Designing a nanobody against pyrin domain-containing protein 1

The target is pyrin domain-containing protein 1 from pit vipers (Crotalinae), and the sequence used may be just one domain of it.

Target sequence: MSVSVRDYIGKVLRDLTDDEFRRFKANLRDYQVGPGYENIPRGQLQNADALTVSDLLISYYCEDYAMEVASAVLMASNCMPQAQMLLGR

Starting nanobody (VHH): QVQLQESGGGLVQAGGSLRLSCAASGTTSGIFFMGWYRQAPGKERELVAGIFSYGGIYYADSVKSRFTISRDNAKNTVYLQMNSLKPEDTAVYYCAAYVLLGGVHEYWGQGTQVTVSS

Folding the sequences together gives this model.
């Protein structure tokens, strides 16, 4: 089955509890992104659901870097099972 | 297709050091994450350290400050320098590579035994 990176990130983030997702968004806001990239503003993340956050990740970082950022932030948020889902299971 | 070849495992005394190597060959341009997992007898495989293609690095809390992951892009090789080894680090260490190509694909090495005595 072919699933886009955007849909896959969204699916994994939807697997988080409300508390885990809030922690993920906080850590995403503070993640040290690479040169030439900007952090997603707090205002855009505050009330975003999983699919919206996935859209934001793709918009700010493109598919390849978005996968890295999402995976790294999941690890930093103590969401290792979901990080492993993004890595490939 | 990615093939991974680990080396560098062995027997070492507590407090000692080992350096693991993982050489990737084949279609390596799509690798976005390479990492080291370990599995001790009776335990689940756990991610120990990893490096992302854009440079992000992860360490498990149990190995932070003692282990260092690095990459030689010219050789498509990832290294795990393991210092101040403890008996609880004893495990089979596996290299993994994750490739983004129409979906996510994972590749694994055969594993290398690390045994820390005393």

The site is mostly helical, combining an acidic stretch around target D64 and E68 with nonpolar side chains such as M67, M75, M80 and L87. Residues are numbered sequentially along each chain, not by an antibody scheme, and all mutations are in the binder. Every structure and binding outcome here is a computed prediction, not a laboratory measurement.

1. In CDR2, S53 grazes target E68, while Y54 lies against target D64, Y65 and E68. Is the S53A+Y54R variant predicted to bind more tightly than the starting design? Prediction: Yes, more tightly, and it becomes the current lead. R54 forms a salt bridge with target D64, and A53 replaces binder G56 in making a backbone hydrogen bond to E68. A positive charge plausibly suits this acidic patch, though either mutation could be responsible.

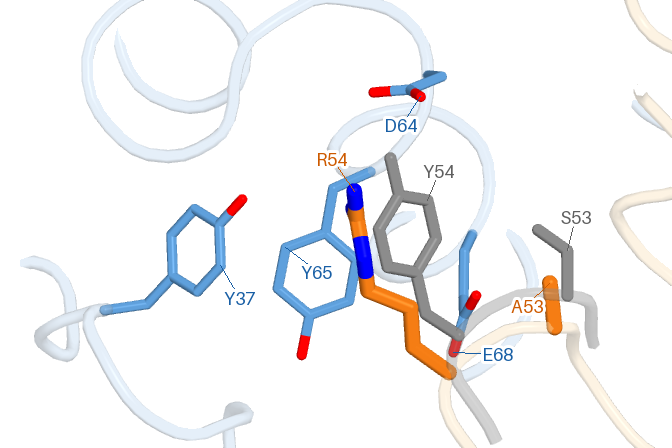
S53A+Y54R near target D64, Y65 and E68, with old side chains in gray, new ones in orange and target residues in blue. Throughout, dashed lines are the polar contacts of just the one model drawn; the description keeps to bonds found in a majority of the models.

2. Binder F52 in CDR2 covers target E68, S71, A72 and M75, and R54 pairs with D64. Does F52H+R54H compromise predicted binding? Prediction: It doesn't; it strengthens it, and both mutations are kept. H52 adds hydrogen bonds to target S71 and the A72 backbone, while H54 trades the salt bridge for a hydrogen bond to E68. Histidine's ability to both pack and hydrogen-bond may help at either position.

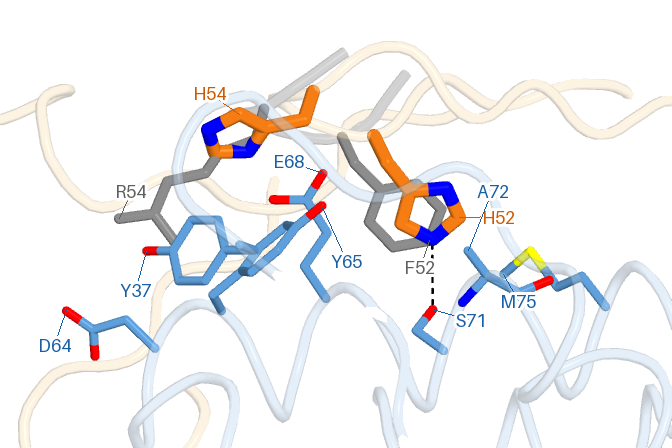
F52H+R54H with target D64, Y65, E68, S71, A72 and M75.

3. Binder A53 and H54 both hydrogen-bond to target E68, and H54 also rests on Y65. Does A53S+H54Y give better predicted affinity than the current lead has? Prediction: No, far poorer affinity. Y54 reaches target G34 but lacks histidine's side-chain bond to E68. That loss may matter, but S53 gains a bond to E68, so the contacts do not explain so large a drop.

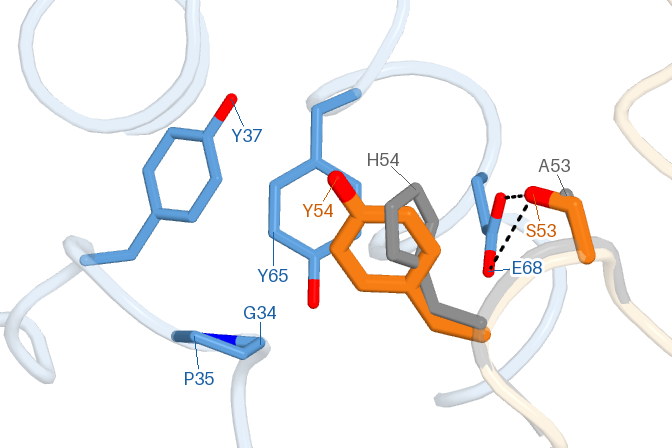
A53S+H54Y with target G34, Y65 and E68.

4. E106 in CDR3 only brushes target L87. Is the E106L variant expected to bind more tightly than the current lead? Prediction: No, far less tightly. The model cannot place this variant reliably, and the faint original contact offers no explanation.

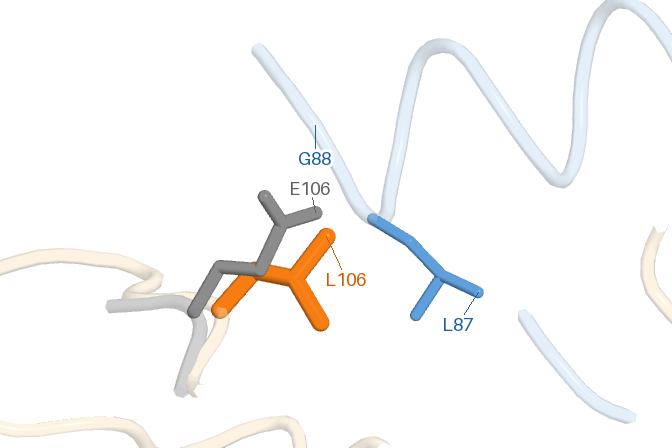
E106L laid onto the earlier design's pose, beside target L87 and G88.

5. Y98 in CDR3 leans on target L87, which E106 just reaches. Does Y98D+E106D compromise modelled binding? Prediction: Yes, severely, with no dependable binding arrangement. A charged aspartate may be a poor neighbor for leucine, but the two mutations cannot be separated.

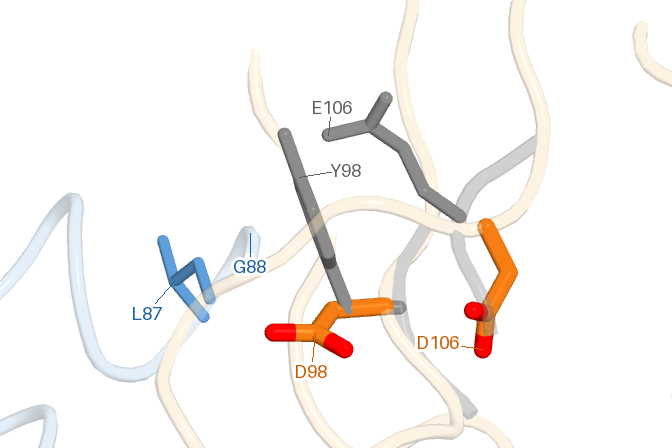
Y98D+E106D laid onto the earlier design's pose, beside target L87 and G88.

6. Binder Y98 contacts target L87, and L100, also in CDR3, sits against target V5, E63, D64 and M67. Does Y98W+L100H improve predicted affinity over the current lead? Prediction: No, affinity is much poorer and the complex is uncertain. Tryptophan may crowd position 98, or histidine may fit less well than leucine against V5 and M67.

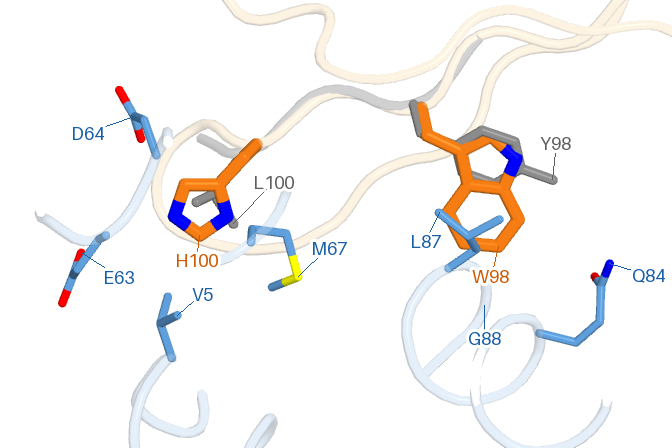
Y98W+L100H laid onto the earlier design's pose, with target V5, E63, D64, M67 and L87.

7. Y58 in CDR2 lies across target M75 and M80, and V104 in CDR3 touches target M67 and L87. Is Y58S+V104I predicted to bind more tightly than the current lead? Prediction: No, far less tightly, and no trustworthy pose emerges. Removing a broad ring from the methionines is a plausible cause, although the larger isoleucine may contribute.

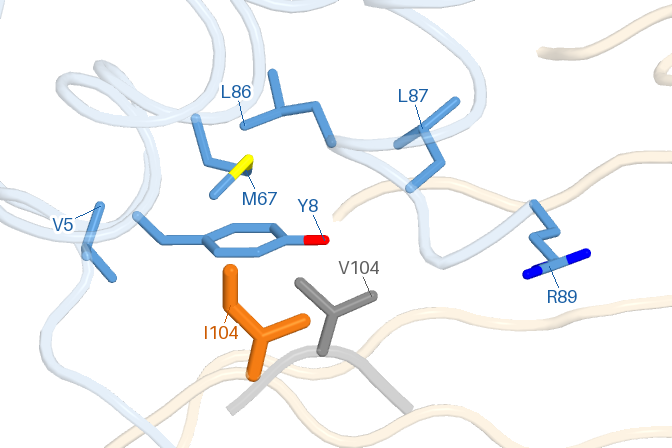
V104I with target V5, Y8, M67, L86, L87 and R89.

8. Binder H52 hydrogen-bonds to target S71 and A72, between E68 and M75, while V104 meets M67 and L87. Does H52Y+V104L compromise predicted binding? Prediction: Yes, badly, leaving the binder's placement unclear. Both side chains grow, so crowding at either position is possible.

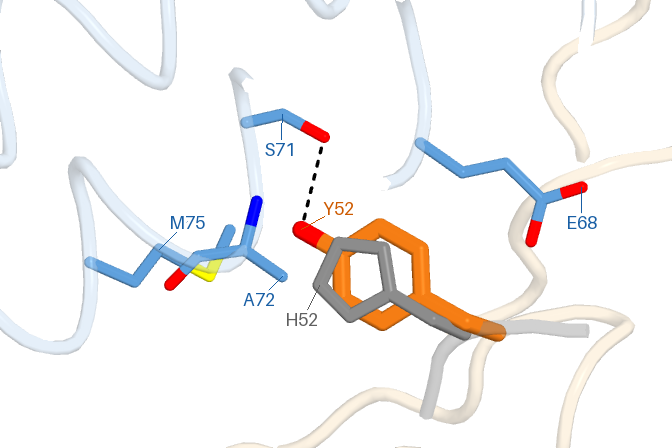
H52Y with target E68, S71, A72 and M75.

9. The ring of binder Y98 rests on target L87. Does Y98S give better predicted affinity than the current lead has? Prediction: Yes, better affinity, making this the new lead. S98 still touches L87 and now hydrogen-bonds to its backbone and to target R89. The binder's framework Y37 also bonds to R89, and V104 moves from target L87 to Y8. A small hydroxyl side chain probably lets the target's tail settle closer.

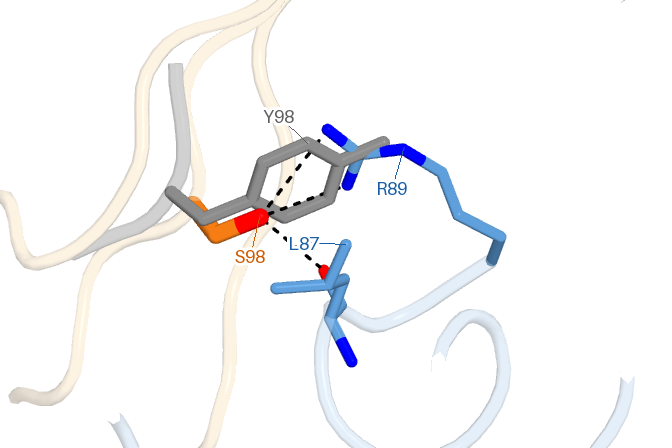
Y98S with target L87 and R89.

10. Binder Y58 covers target M75 and M80, and V104 now contacts target Y8. Is Y58M+V104W expected to bind more tightly than the current lead? Prediction: No, far less tightly, with no convincing complex. Flexible methionine may be a poor substitute for a flat ring, or tryptophan may be too bulky.

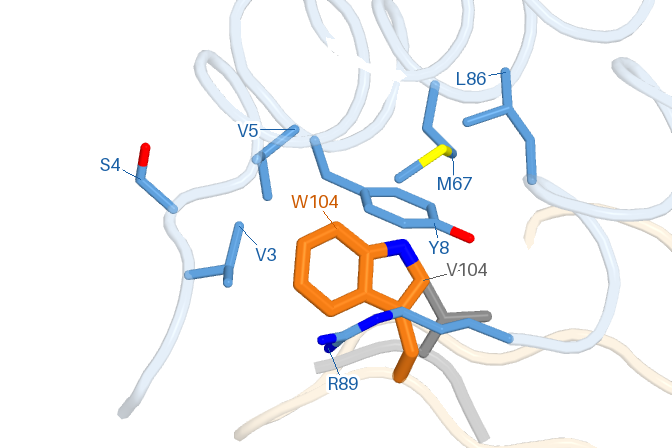
V104W with target V5, Y8, M67, L86 and R89.

11. F32 in CDR1 nestles against target M67, E68 and L87, while H52 contacts E68, A72 and M75 and bonds to S71. Does F32A+H52Q compromise modelled binding? Prediction: Yes, heavily. A32 makes no lasting contact, and Q52 keeps the S71 bond but leaves A72 and M75. The binder shifts, pulling its F33 off target M75 and its Y37 off target Q84. The two rings probably help seat the binder, in unknown shares.

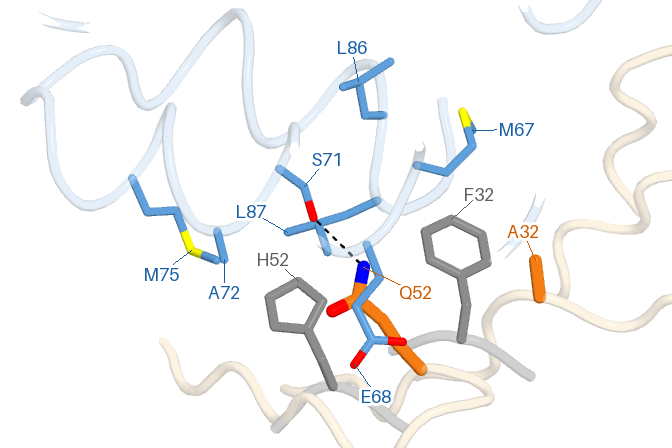
F32A+H52Q with target M67, E68, S71, A72, M75 and L87.

12. Binder H54 hydrogen-bonds to target E68, and S98 to target L87 and R89. Does H54F+S98R give better predicted affinity than the current lead has? Prediction: No, far poorer affinity, and the pose is unresolved. Phenylalanine has no side-chain donor for E68, and arginine would bring bulk and like charge near R89. Either could be costly.

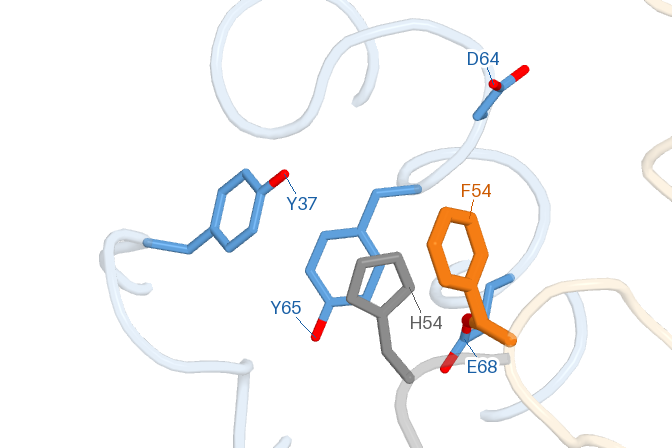
H54F with target D64, Y65 and E68.

13. Binder H52 lies over target E68, A72 and M75, bonded to S71. Is the H52R variant predicted to bind more tightly than the current lead? Prediction: No, far less tightly, without a reliable docked position. Despite the nearby E68, a long charged side chain seems ill suited to a spot that otherwise accommodates a compact ring.

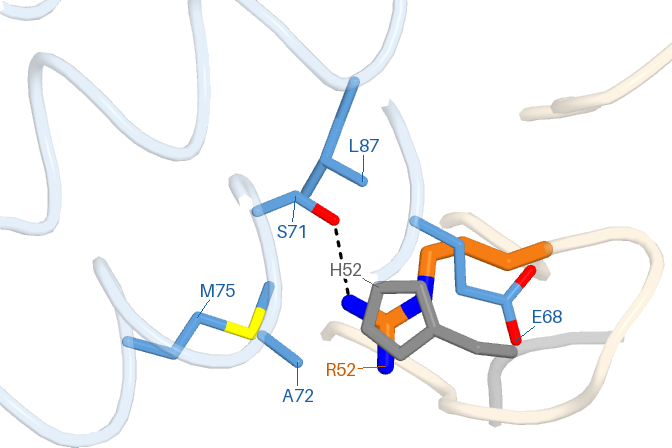
H52R with target E68, S71, A72, M75 and L87.

14. M34 in CDR1 has no stable target contact, and binder E106 now forms a salt bridge with target R89. Does M34T+E106L compromise predicted binding? Prediction: It doesn't; it strengthens it, and both mutations are carried forward. L106 lies along target G88 and R89, and V104 regains L87, though binder Y37 loses R89. T34 stays off the target. Since E106L alone fared poorly in variant 4, its effect probably depends on S98, T34 or both.

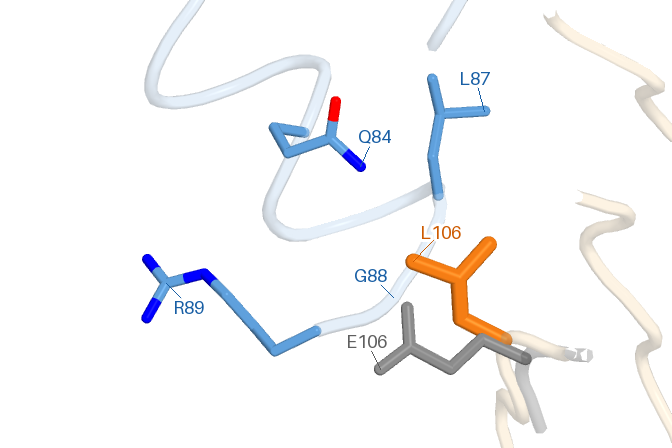
E106L with target Q84, L87, G88 and R89.

15. F33 in CDR1 spans target M75 and L87, and binder Y58 covers M75 and M80. Does F33R+Y58L improve predicted affinity over the current lead? Prediction: No, affinity is far poorer, and the model finds no firm placement. Removing both rings and adding a charge likely disrupts the fit to this nonpolar patch.

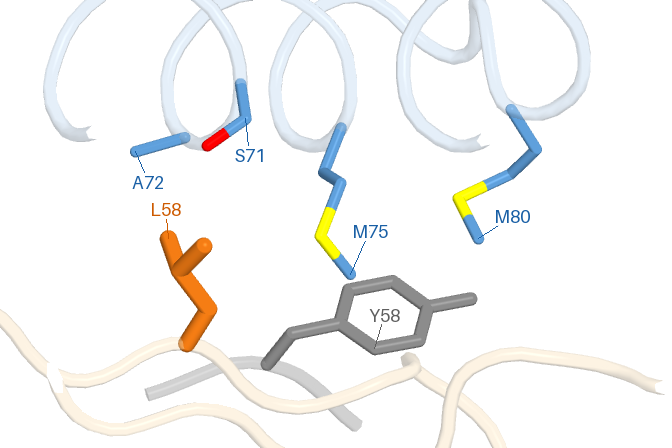
Y58L with target S71, A72, M75 and M80.

16. Binder H52 still contacts target E68, A72 and M75 and bonds to S71. Is the H52F variant expected to bind more tightly than the current lead? Prediction: Yes, more tightly, and it takes the lead. F52 covers the same residues without the hydrogen bond, suggesting that nonpolar packing is worth more here. The gain in variant 2 may therefore have come from H54, although the background has since changed.

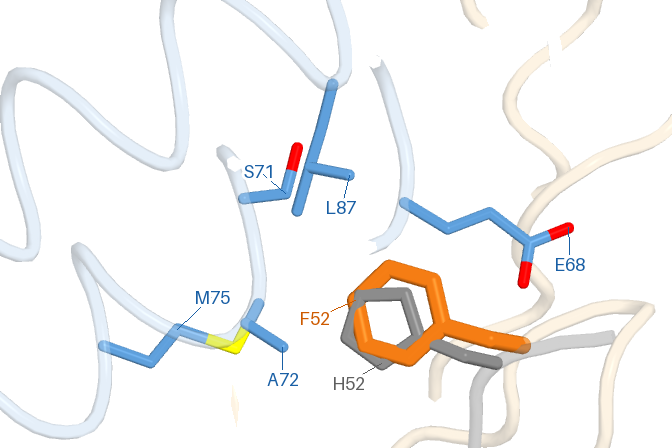
H52F with target E68, S71, A72, M75 and L87.

17. Binder F32 touches target M67, E68 and L87, and V104 touches Y8 and L87. Does F32W+V104W compromise modelled binding? Prediction: Yes, binding is compromised. W32 extends to target S71 and L86, while W104 keeps Y8 and exchanges L87 for V5 and M67. The wider contact does not pay off, perhaps because the larger rings fit less comfortably.

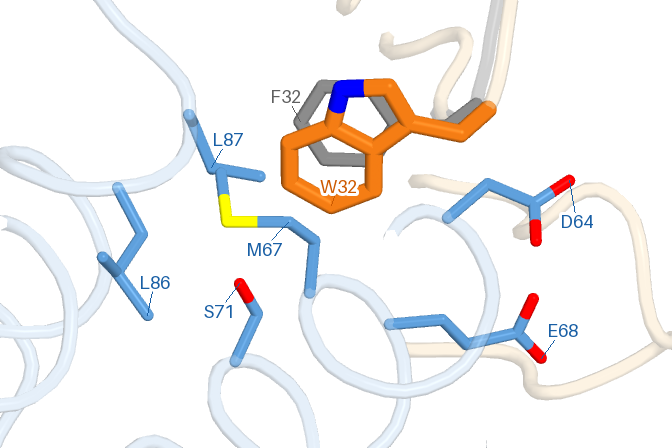
F32W with target D64, M67, E68, S71, L86 and L87.

The best design is variant 16, which differs from the start by M34T+S53A+Y54H+Y98S+E106L. It is predicted to bind far better than the starting design, with a confidently modelled interface.

Final sequence: QVQLQESGGGLVQAGGSLRLSCAASGTTSGIFFTGWYRQAPGKERELVAGIFAHGGIYYADSVKSRFTISRDNAKNTVYLQMNSLKPEDTAVYYCAASVLLGGVHLYWGQGTQVTVSS

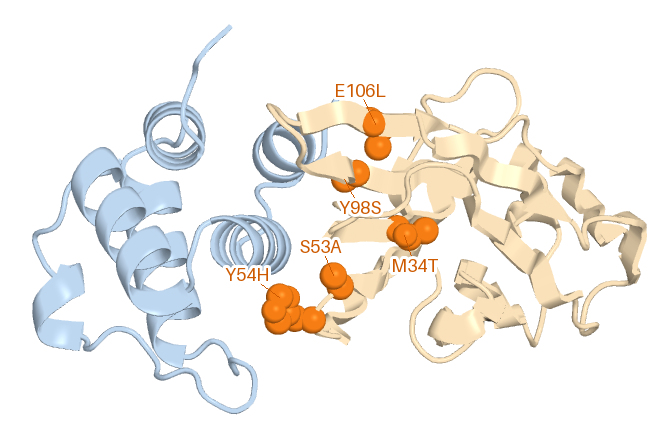
The final complex, with the target in pale blue, the binder in pale orange and side chains that differ from the start as orange spheres.

The predictions favor an aromatic core of binder F32, F33, F52 and Y58 over target M67, A72, M75, M80 and L87. At position 52, phenylalanine outperforms histidine and arginine does poorly; the evidence for the other rings comes from paired mutations. At the acidic edge, the favored pair is A53 and H54, with backbone bonds and a histidine side-chain bond to target E68. Binder Y37 adds a hydrogen bond to target Q84.

In CDR3, the predictions favor a small hydrogen-bonding serine at 98 for the target L87 backbone. Aliphatic residues surround it: L100 against target V5 and D64, V104 against Y8 and L87, and L106 against G88 and R89, the last favored only alongside S98 and T34. They disfavor variants that strip the core's rings, put charged residues at 33, 52 or 98, or enlarge 104, though most of these changes come with a second mutation that may share the cost.